Side-chain swaps in a minibinder against enamine deaminase RidA

The target is the bacterial enamine deaminase RidA: MDKPEFFLTPGYGEKLRDLLHYSQAVKIGNRVEISGQGGWNDDLEIPTSLEDEIAQAFRNVERTLAAAGAGWEHVVHVNSYHVGGFPPAVNETMSKLYRHYMPDHAPIWTQVGVEALGLPTMHVEIRVTAILA

The starting design is a minibinder of 92 residues: GLKVSGSIKVAIIKAANKELLKEFAEVQARKAKVYTSKSGNKMILVFENELTGRYSIMYFDFENLTLYYFGNLTKEEAEEVLEELLKRLKRS

Predicted starting complex, target first:
Amino acid sequence: MDKPEFFLTPGYGEKLRDLLHYSQAVKIGNRVEISGQGGWNDDLEIPTSLEDEIAQAFRNVERTLAAAGAGWEHVVHVNSYHVGGFPPAVNETMSKLYRHYMPDHAPIWTQVGVEALGLPTMHVEIRVTAILA
Amino acid sequence: GLKVSGSIKVAIIKAANKELLKEFAEVQARKAKVYTSKSGNKMILVFENELTGRYSIMYFDFENLTLYYFGNLTKEEAEEVLEELLKRLKRS
Repeated sequence: MDKPEFFLTPGYGEKLRDLLHYSQAVKIGNRVEISGQGGWNDDLEIPTSLEDEIAQAFRNVERTLAAAGAGWEHVVHVNSYHVGGFPPAVNETMSKLYRHYMPDHAPIWTQVGVEALGLPTMHVEIRVTAILA
Repeated sequence: GLKVSGSIKVAIIKAANKELLKEFAEVQARKAKVYTSKSGNKMILVFENELTGRYSIMYFDFENLTLYYFGNLTKEEAEEVLEELLKRLKRS
């Protein structure tokens, strides 16, 4: 079994490790898993618009994958978690961003509605599995 | 313990140190209605989620390095939690 390597997203990753004792990514051989990423900035503030929050979550996934040597082009599986149900803007924004970040493939996707997420006013959290060549 | 309805969910988080917990509380407070104890050792933050019409409450105990997080509350549940927490602020 390959030894796990743990990684922190620049900016907020060390803060969350020190506050809550967890890492942002793990790499095991050619497989990368990430902790769920919300739409927070480096100060853990959530944007006021849903579209901006989702876009920031995708940027945070990108930054977190990059810390482990991966990118959206390596993503094979997306799990997304949503507060507030699925108004049309949710999947309109998710699918637009999927095309933007993964223009050459489409990952598998499970989408779940939940009562709450880890920070006040969060509406989205995204975790992914990536496979490196 | 806190005297709230049994259906109200709370996450209880122990922080690594007071400075980090206070920094986190200050950032979150920028978007919240804030209540503080006279001693400064306790803080309540109340958040309204405009998309859902629901509320969240963070209760910080800086003396015991504990954060109590009440997510996705109805207005009525938030009023119940806040009432109980304000009693605790008054005693401290």

Nothing here has been assayed, and every structure and every effect on binding is a model's prediction.

The first step is Y69F, in the binder's fifth strand. With this swap, the predicted affinity for the target stays where it was. Y69 hydrogen-bonds to the backbone of target L117 and L119 and lies against G118 and P120. Phenylalanine keeps only the P120 contact, while binder V27 comes to rest on target E45. The hydroxyl therefore seems dispensable. The starting design remains the template, the best design so far, on which each new swap is made.

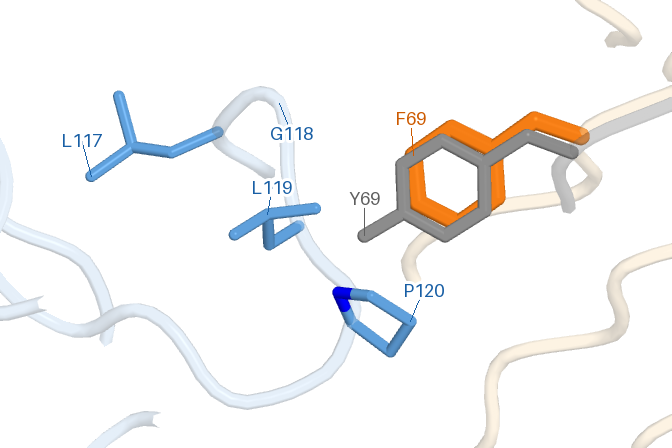
Y69F is shown with the old side chain in gray, the new one in orange, and target L117, G118, L119 and P120 in blue. Throughout, dashed lines are the polar contacts of just the one model drawn; the discussion ignores those that don't recur across predictions.

The Y69I variant's predicted affinity is maintained. Isoleucine gives up the tyrosine's hydrogen bonds and packing and only grazes target G118. Elsewhere, binder V27 meets target E45, and binder E23 approaches the like-charged target D43. Even the aromatic ring appears not to be essential, but the swap offers no advantage and Y69 stays.

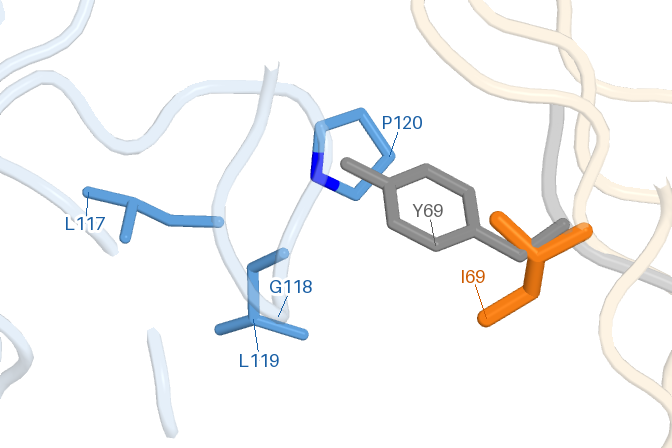
Y69I is shown beside target L117, G118, L119 and P120.

The L21F mutant, altered in the binder's first helix, is expected to bind just as the template does. Leucine scarcely reaches target L19, whereas the larger phenylalanine rests against it. Binder A16 also gains a backbone hydrogen bond with L19, and binder E23 forms a salt bridge with target K15 while sitting near the acidic D43. These additions bring no net benefit, and L21 is kept.

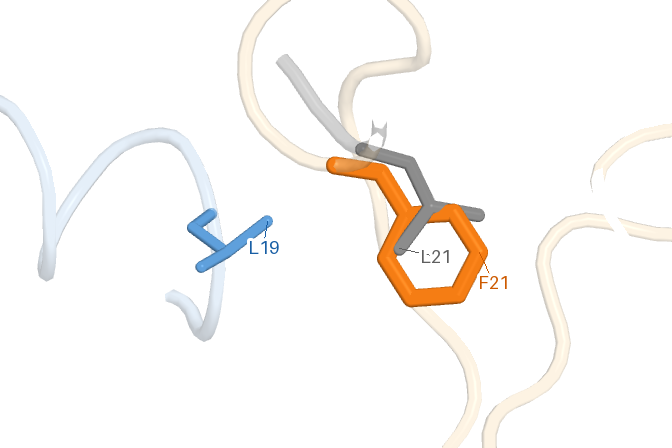
L21F is shown with target L19.

Variant S56I, in the fourth strand, has a lower predicted affinity than the template. The small serine sits against target P120, and with isoleucine the model cannot place the binder reliably. A bulky, branched side chain may not fit so close to the proline ring. The swap is dropped.

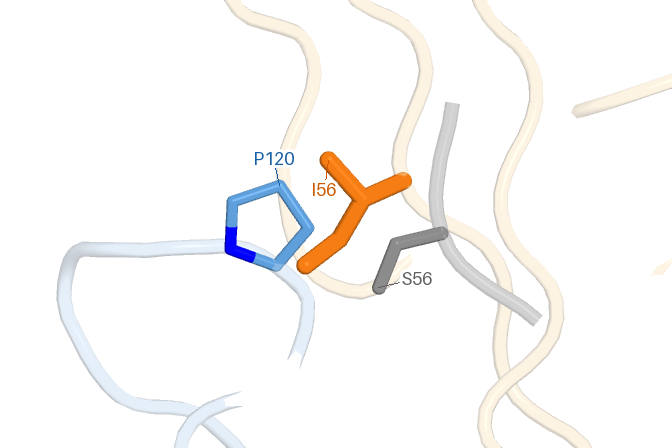
S56I is shown with target P120.

Once L20A is made in the first helix, the binder is predicted to hold the target more loosely. Binder L20 lies against D18 in a helix of the target, and the alanine variant yields no dependable complex. A methyl group is probably too short to supply that packing, and the template keeps its leucine.

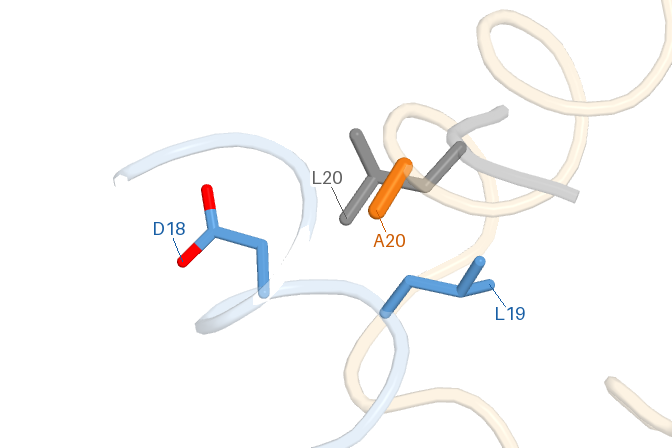
The binder's L20A swap is shown beside target D18 and L19.

With R30K, further along the same binder helix, the computed affinity is essentially unchanged. Lysine preserves the salt bridge that arginine makes with target E45. Binder V27 gains contact with E45, while binder N49 loses its packing against target H123. Either positively charged side chain seems able to serve the glutamate, and R30 is retained.

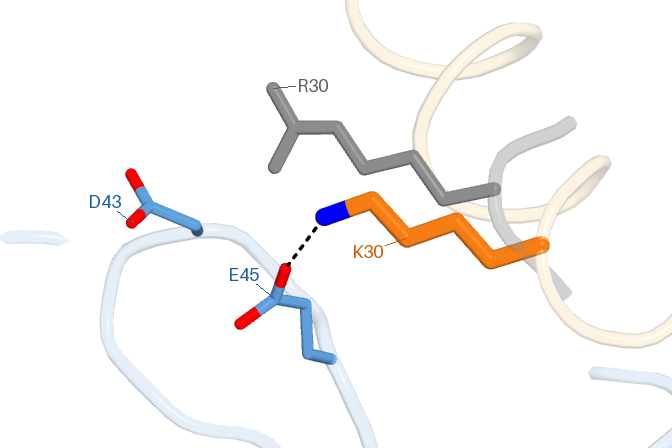
R30K is shown with target D43 and E45.

The Y69K variant's predicted affinity decreases. Where tyrosine lies along target L117 to P120, lysine leaves the binding geometry uncertain. Since phenylalanine and isoleucine are tolerated, the missing hydrogen bonds are an unlikely cause. More plausibly, a charge is unwelcome beside this largely nonpolar loop. The template is unchanged.

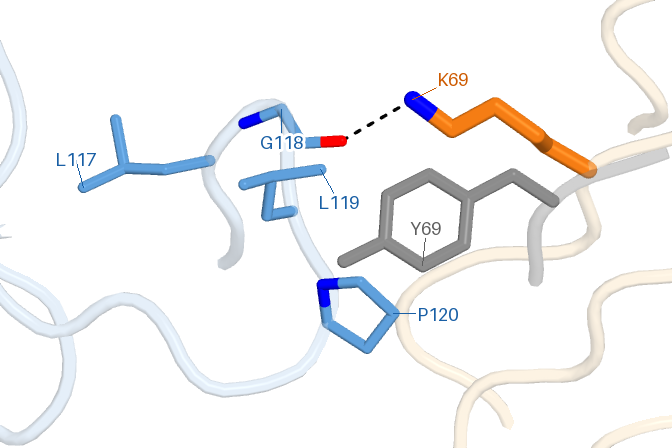
Y69K is shown alongside target L117, G118, L119 and P120.

The R30Y mutant is expected to bind less avidly than the template. Tyrosine has no positive charge with which to replace the arginine's salt bridge to target E45, and no convincing bound arrangement emerges. Given that lysine is accepted here, loss of the charge is a reasonable explanation. The swap is set aside.

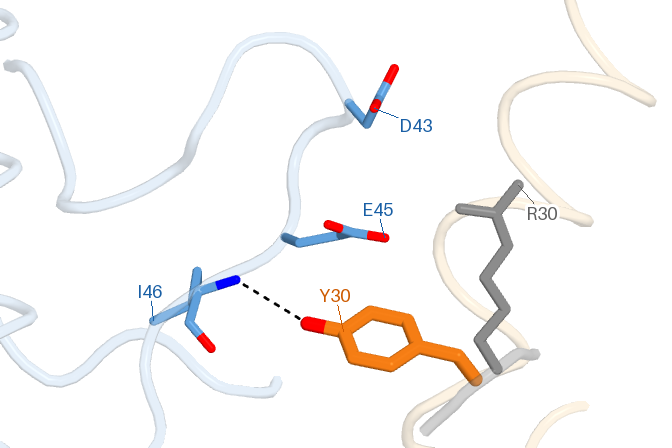
R30Y is shown with target D43, E45 and I46.

For variant L20K, the modelled affinity is lower than the template's. Binder L20 touches target D18, so a lysine could in principle pair with the aspartate, yet the model settles on no clear complex. The position may need leucine's nonpolar shape more than a complementary charge, and L20 stays.

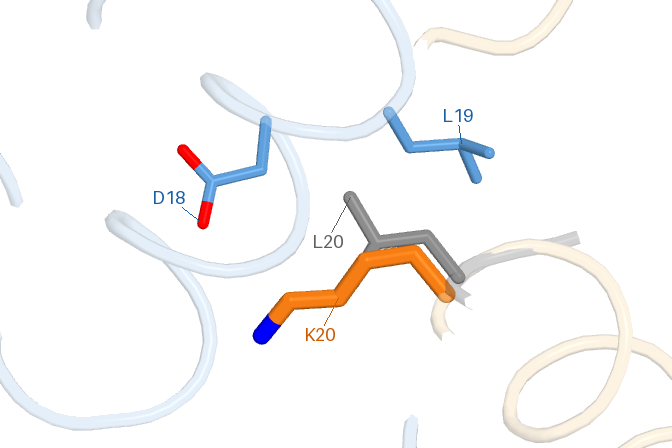
The binder's L20K swap is shown with target D18 and L19.

Once R30L is in place, the binder is predicted to bind more weakly. Leucine cannot form the salt bridge to target E45, and the variant has no trustworthy placement on the target. With both uncharged replacements faring worse and lysine holding level, positive charge appears to be what this position contributes. Arginine remains.

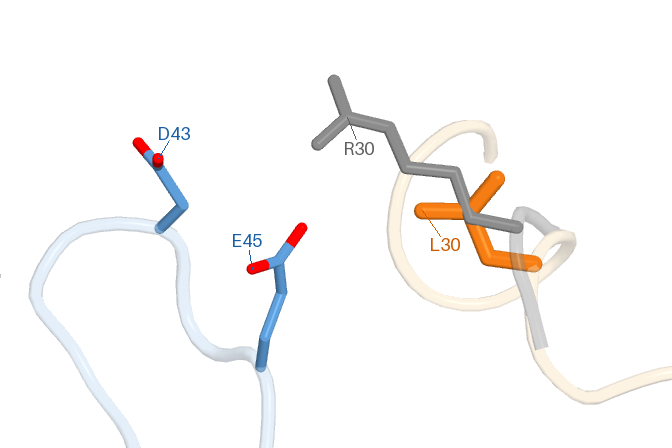
R30L is shown beside target D43 and E45.

With G71I, in the loop after the fifth strand, the predicted affinity holds steady. Glycine only brushes target A116, and isoleucine, for all its extra bulk, does no more. Binder E23 gains a salt bridge with target K15, and binder V27 and R30 settle against target E45, without evident benefit. The swap is not carried forward.

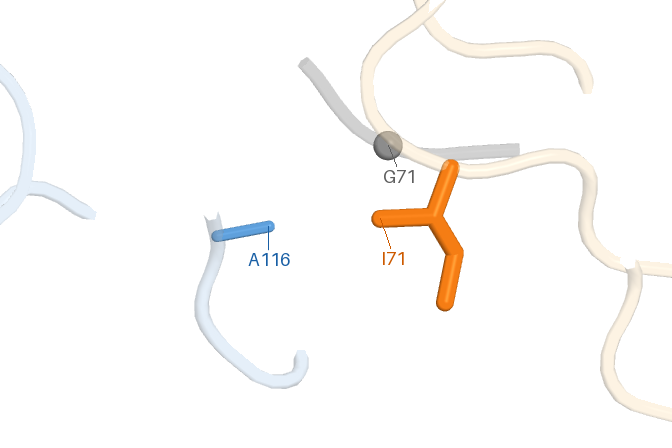
G71I is shown with target A116.

The N49D variant's predicted affinity increases greatly. In the binder's third strand, N49 rests on target H123 and hydrogen-bonds to it. Aspartate keeps these interactions and also lies against target T121. Binder V27 meets target E45 too, though it does so in several neutral variants as well. The carboxylate may be a stronger partner for the histidine, especially if that ring is protonated, since the modest change in contacts hardly explains so large a gain. This variant becomes the template.

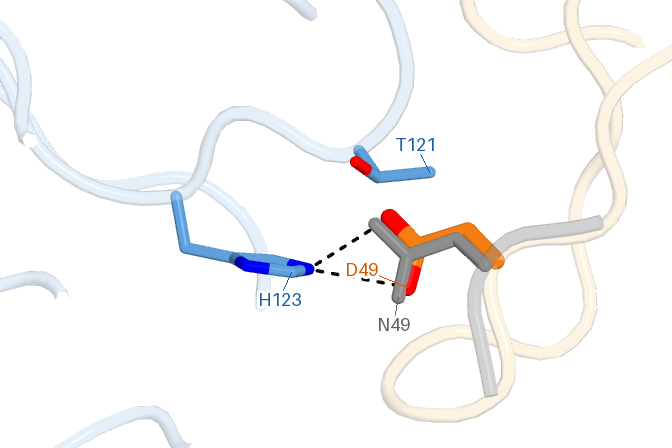
N49D is shown with target T121 and H123.

The L20Y mutant is expected to bind less avidly than this new template, in which binder L20 contacts target D18 and L19. Tyrosine lies against target K15 and D18 and hydrogen-bonds to the aspartate, but it loses L19. An added polar contact apparently does not repay the loss of leucine-to-leucine packing. As with alanine and lysine, the swap is discarded.

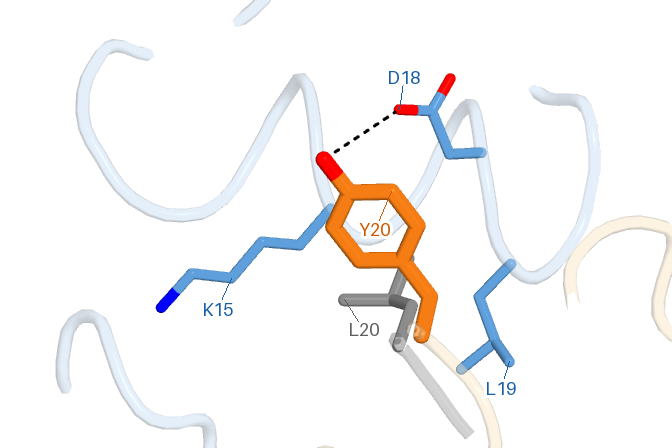
The binder's L20Y swap is shown with target K15, D18 and L19.

Variant K31V, in the first helix, is lower in computed affinity than the template. K31 reaches the backbone of target I46 and donates a hydrogen bond, whereas valine makes no lasting contact with the target. The short, nonpolar side chain lacks both the reach and the donor group, which probably explains the loss. K31 is kept.

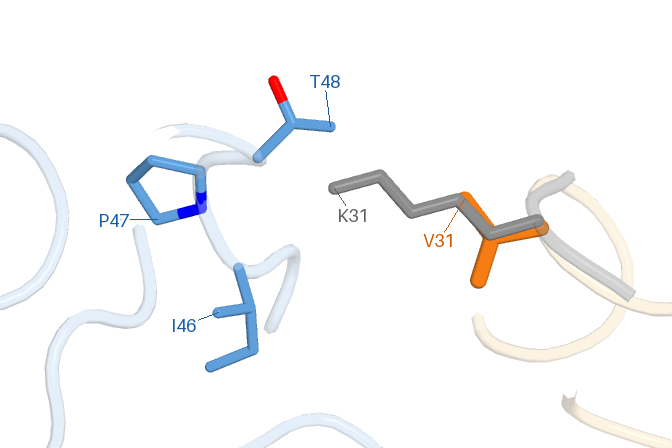
K31V is shown beside target I46, P47 and T48.

Once L51S is introduced in the loop after the third strand, the binder is predicted to bind more loosely. Leucine lies against target H123, and serine replaces that packing with a hydrogen bond. With binder D49 already offering the histidine a polar partner, nonpolar cover is likely the more useful contribution. The template retains L51.

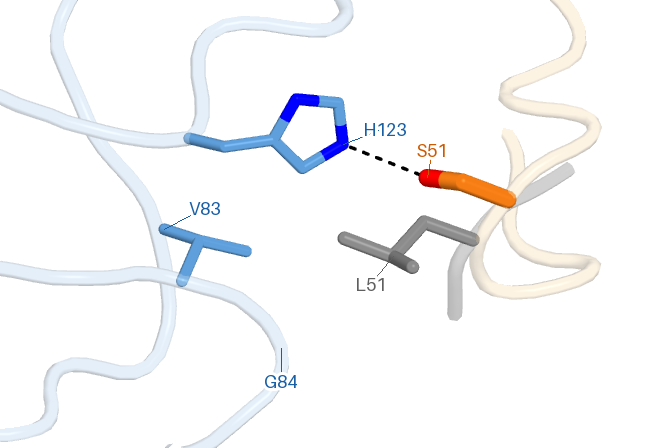
L51S is shown with target V83, G84 and H123.

With A15P, in the loop before the first helix, the predicted affinity rises. Alanine makes only glancing contact with target L19, while proline sits against it. The neighboring binder A16 now touches target D18 and forms a backbone-to-backbone hydrogen bond with it. Proline may both add nonpolar surface and steady the loop against the target helix. The swap joins N49D in the template.

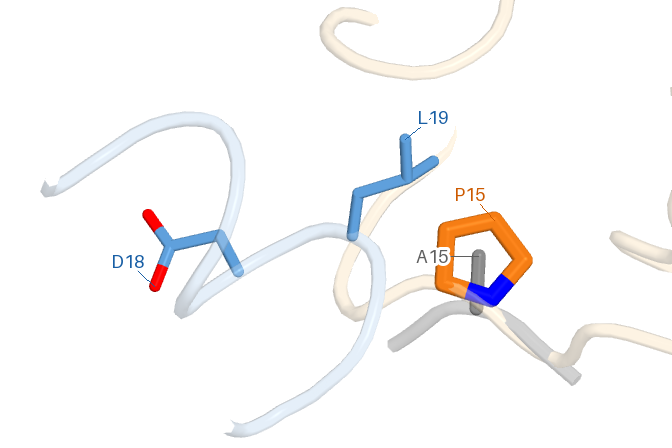
A15P is shown with target D18 and L19.

The G71P variant's predicted affinity increases. In the current template G71 has no persistent contact with the target, whereas proline rests on target A116. Isoleucine gives no gain here, albeit on an earlier template, so the benefit probably comes from proline's compact ring or restricted backbone more than from bulk. The swap is carried forward.

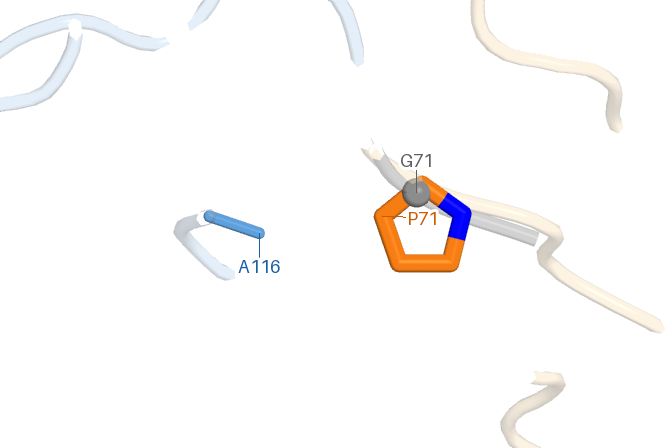
G71P is shown with target A116.

The best design overall combines N49D, A15P and G71P, has a confidently modelled interface, and is predicted to bind far better than the starting design: GLKVSGSIKVAIIKPANKELLKEFAEVQARKAKVYTSKSGNKMILVFEDELTGRYSIMYFDFENLTLYYFPNLTKEEAEEVLEELLKRLKRS

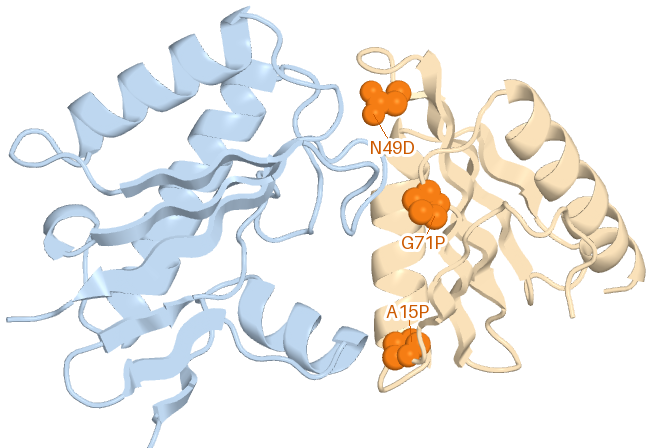
The final complex is shown with the target in pale blue, the binder in pale orange, and the side chains that differ from the start as orange spheres.

Taken together, the predictions favor a binder that engages three parts of RidA. At the target loop from E115 to H123, the largest gain comes from aspartate at binder position 49, which faces H123 alongside a leucine at 51. Target P120 is surrounded by binder F47, S56, M58 and Y69, with a small side chain preferred at 56 and an aromatic or aliphatic one accepted at 69. Proline at 71 suits target A116. At the target loop from D43 to I46, the predictions favor a positive charge at binder position 30 and lysine's long hydrogen-bond donor at 31. At the target helix bearing D18 and L19, they favor proline at binder position 15 and leucine at 20. Binder F24, which touches target L19, L44 and L119, links the three regions, although no swap tests it.

The changes to avoid, on these predictions, are branched bulk at 56, lysine at 69, loss of the charge at 30, a short nonpolar residue at 31, and exchanging the leucines at 20 and 51 for smaller or more polar residues, even where the exchange adds a hydrogen bond.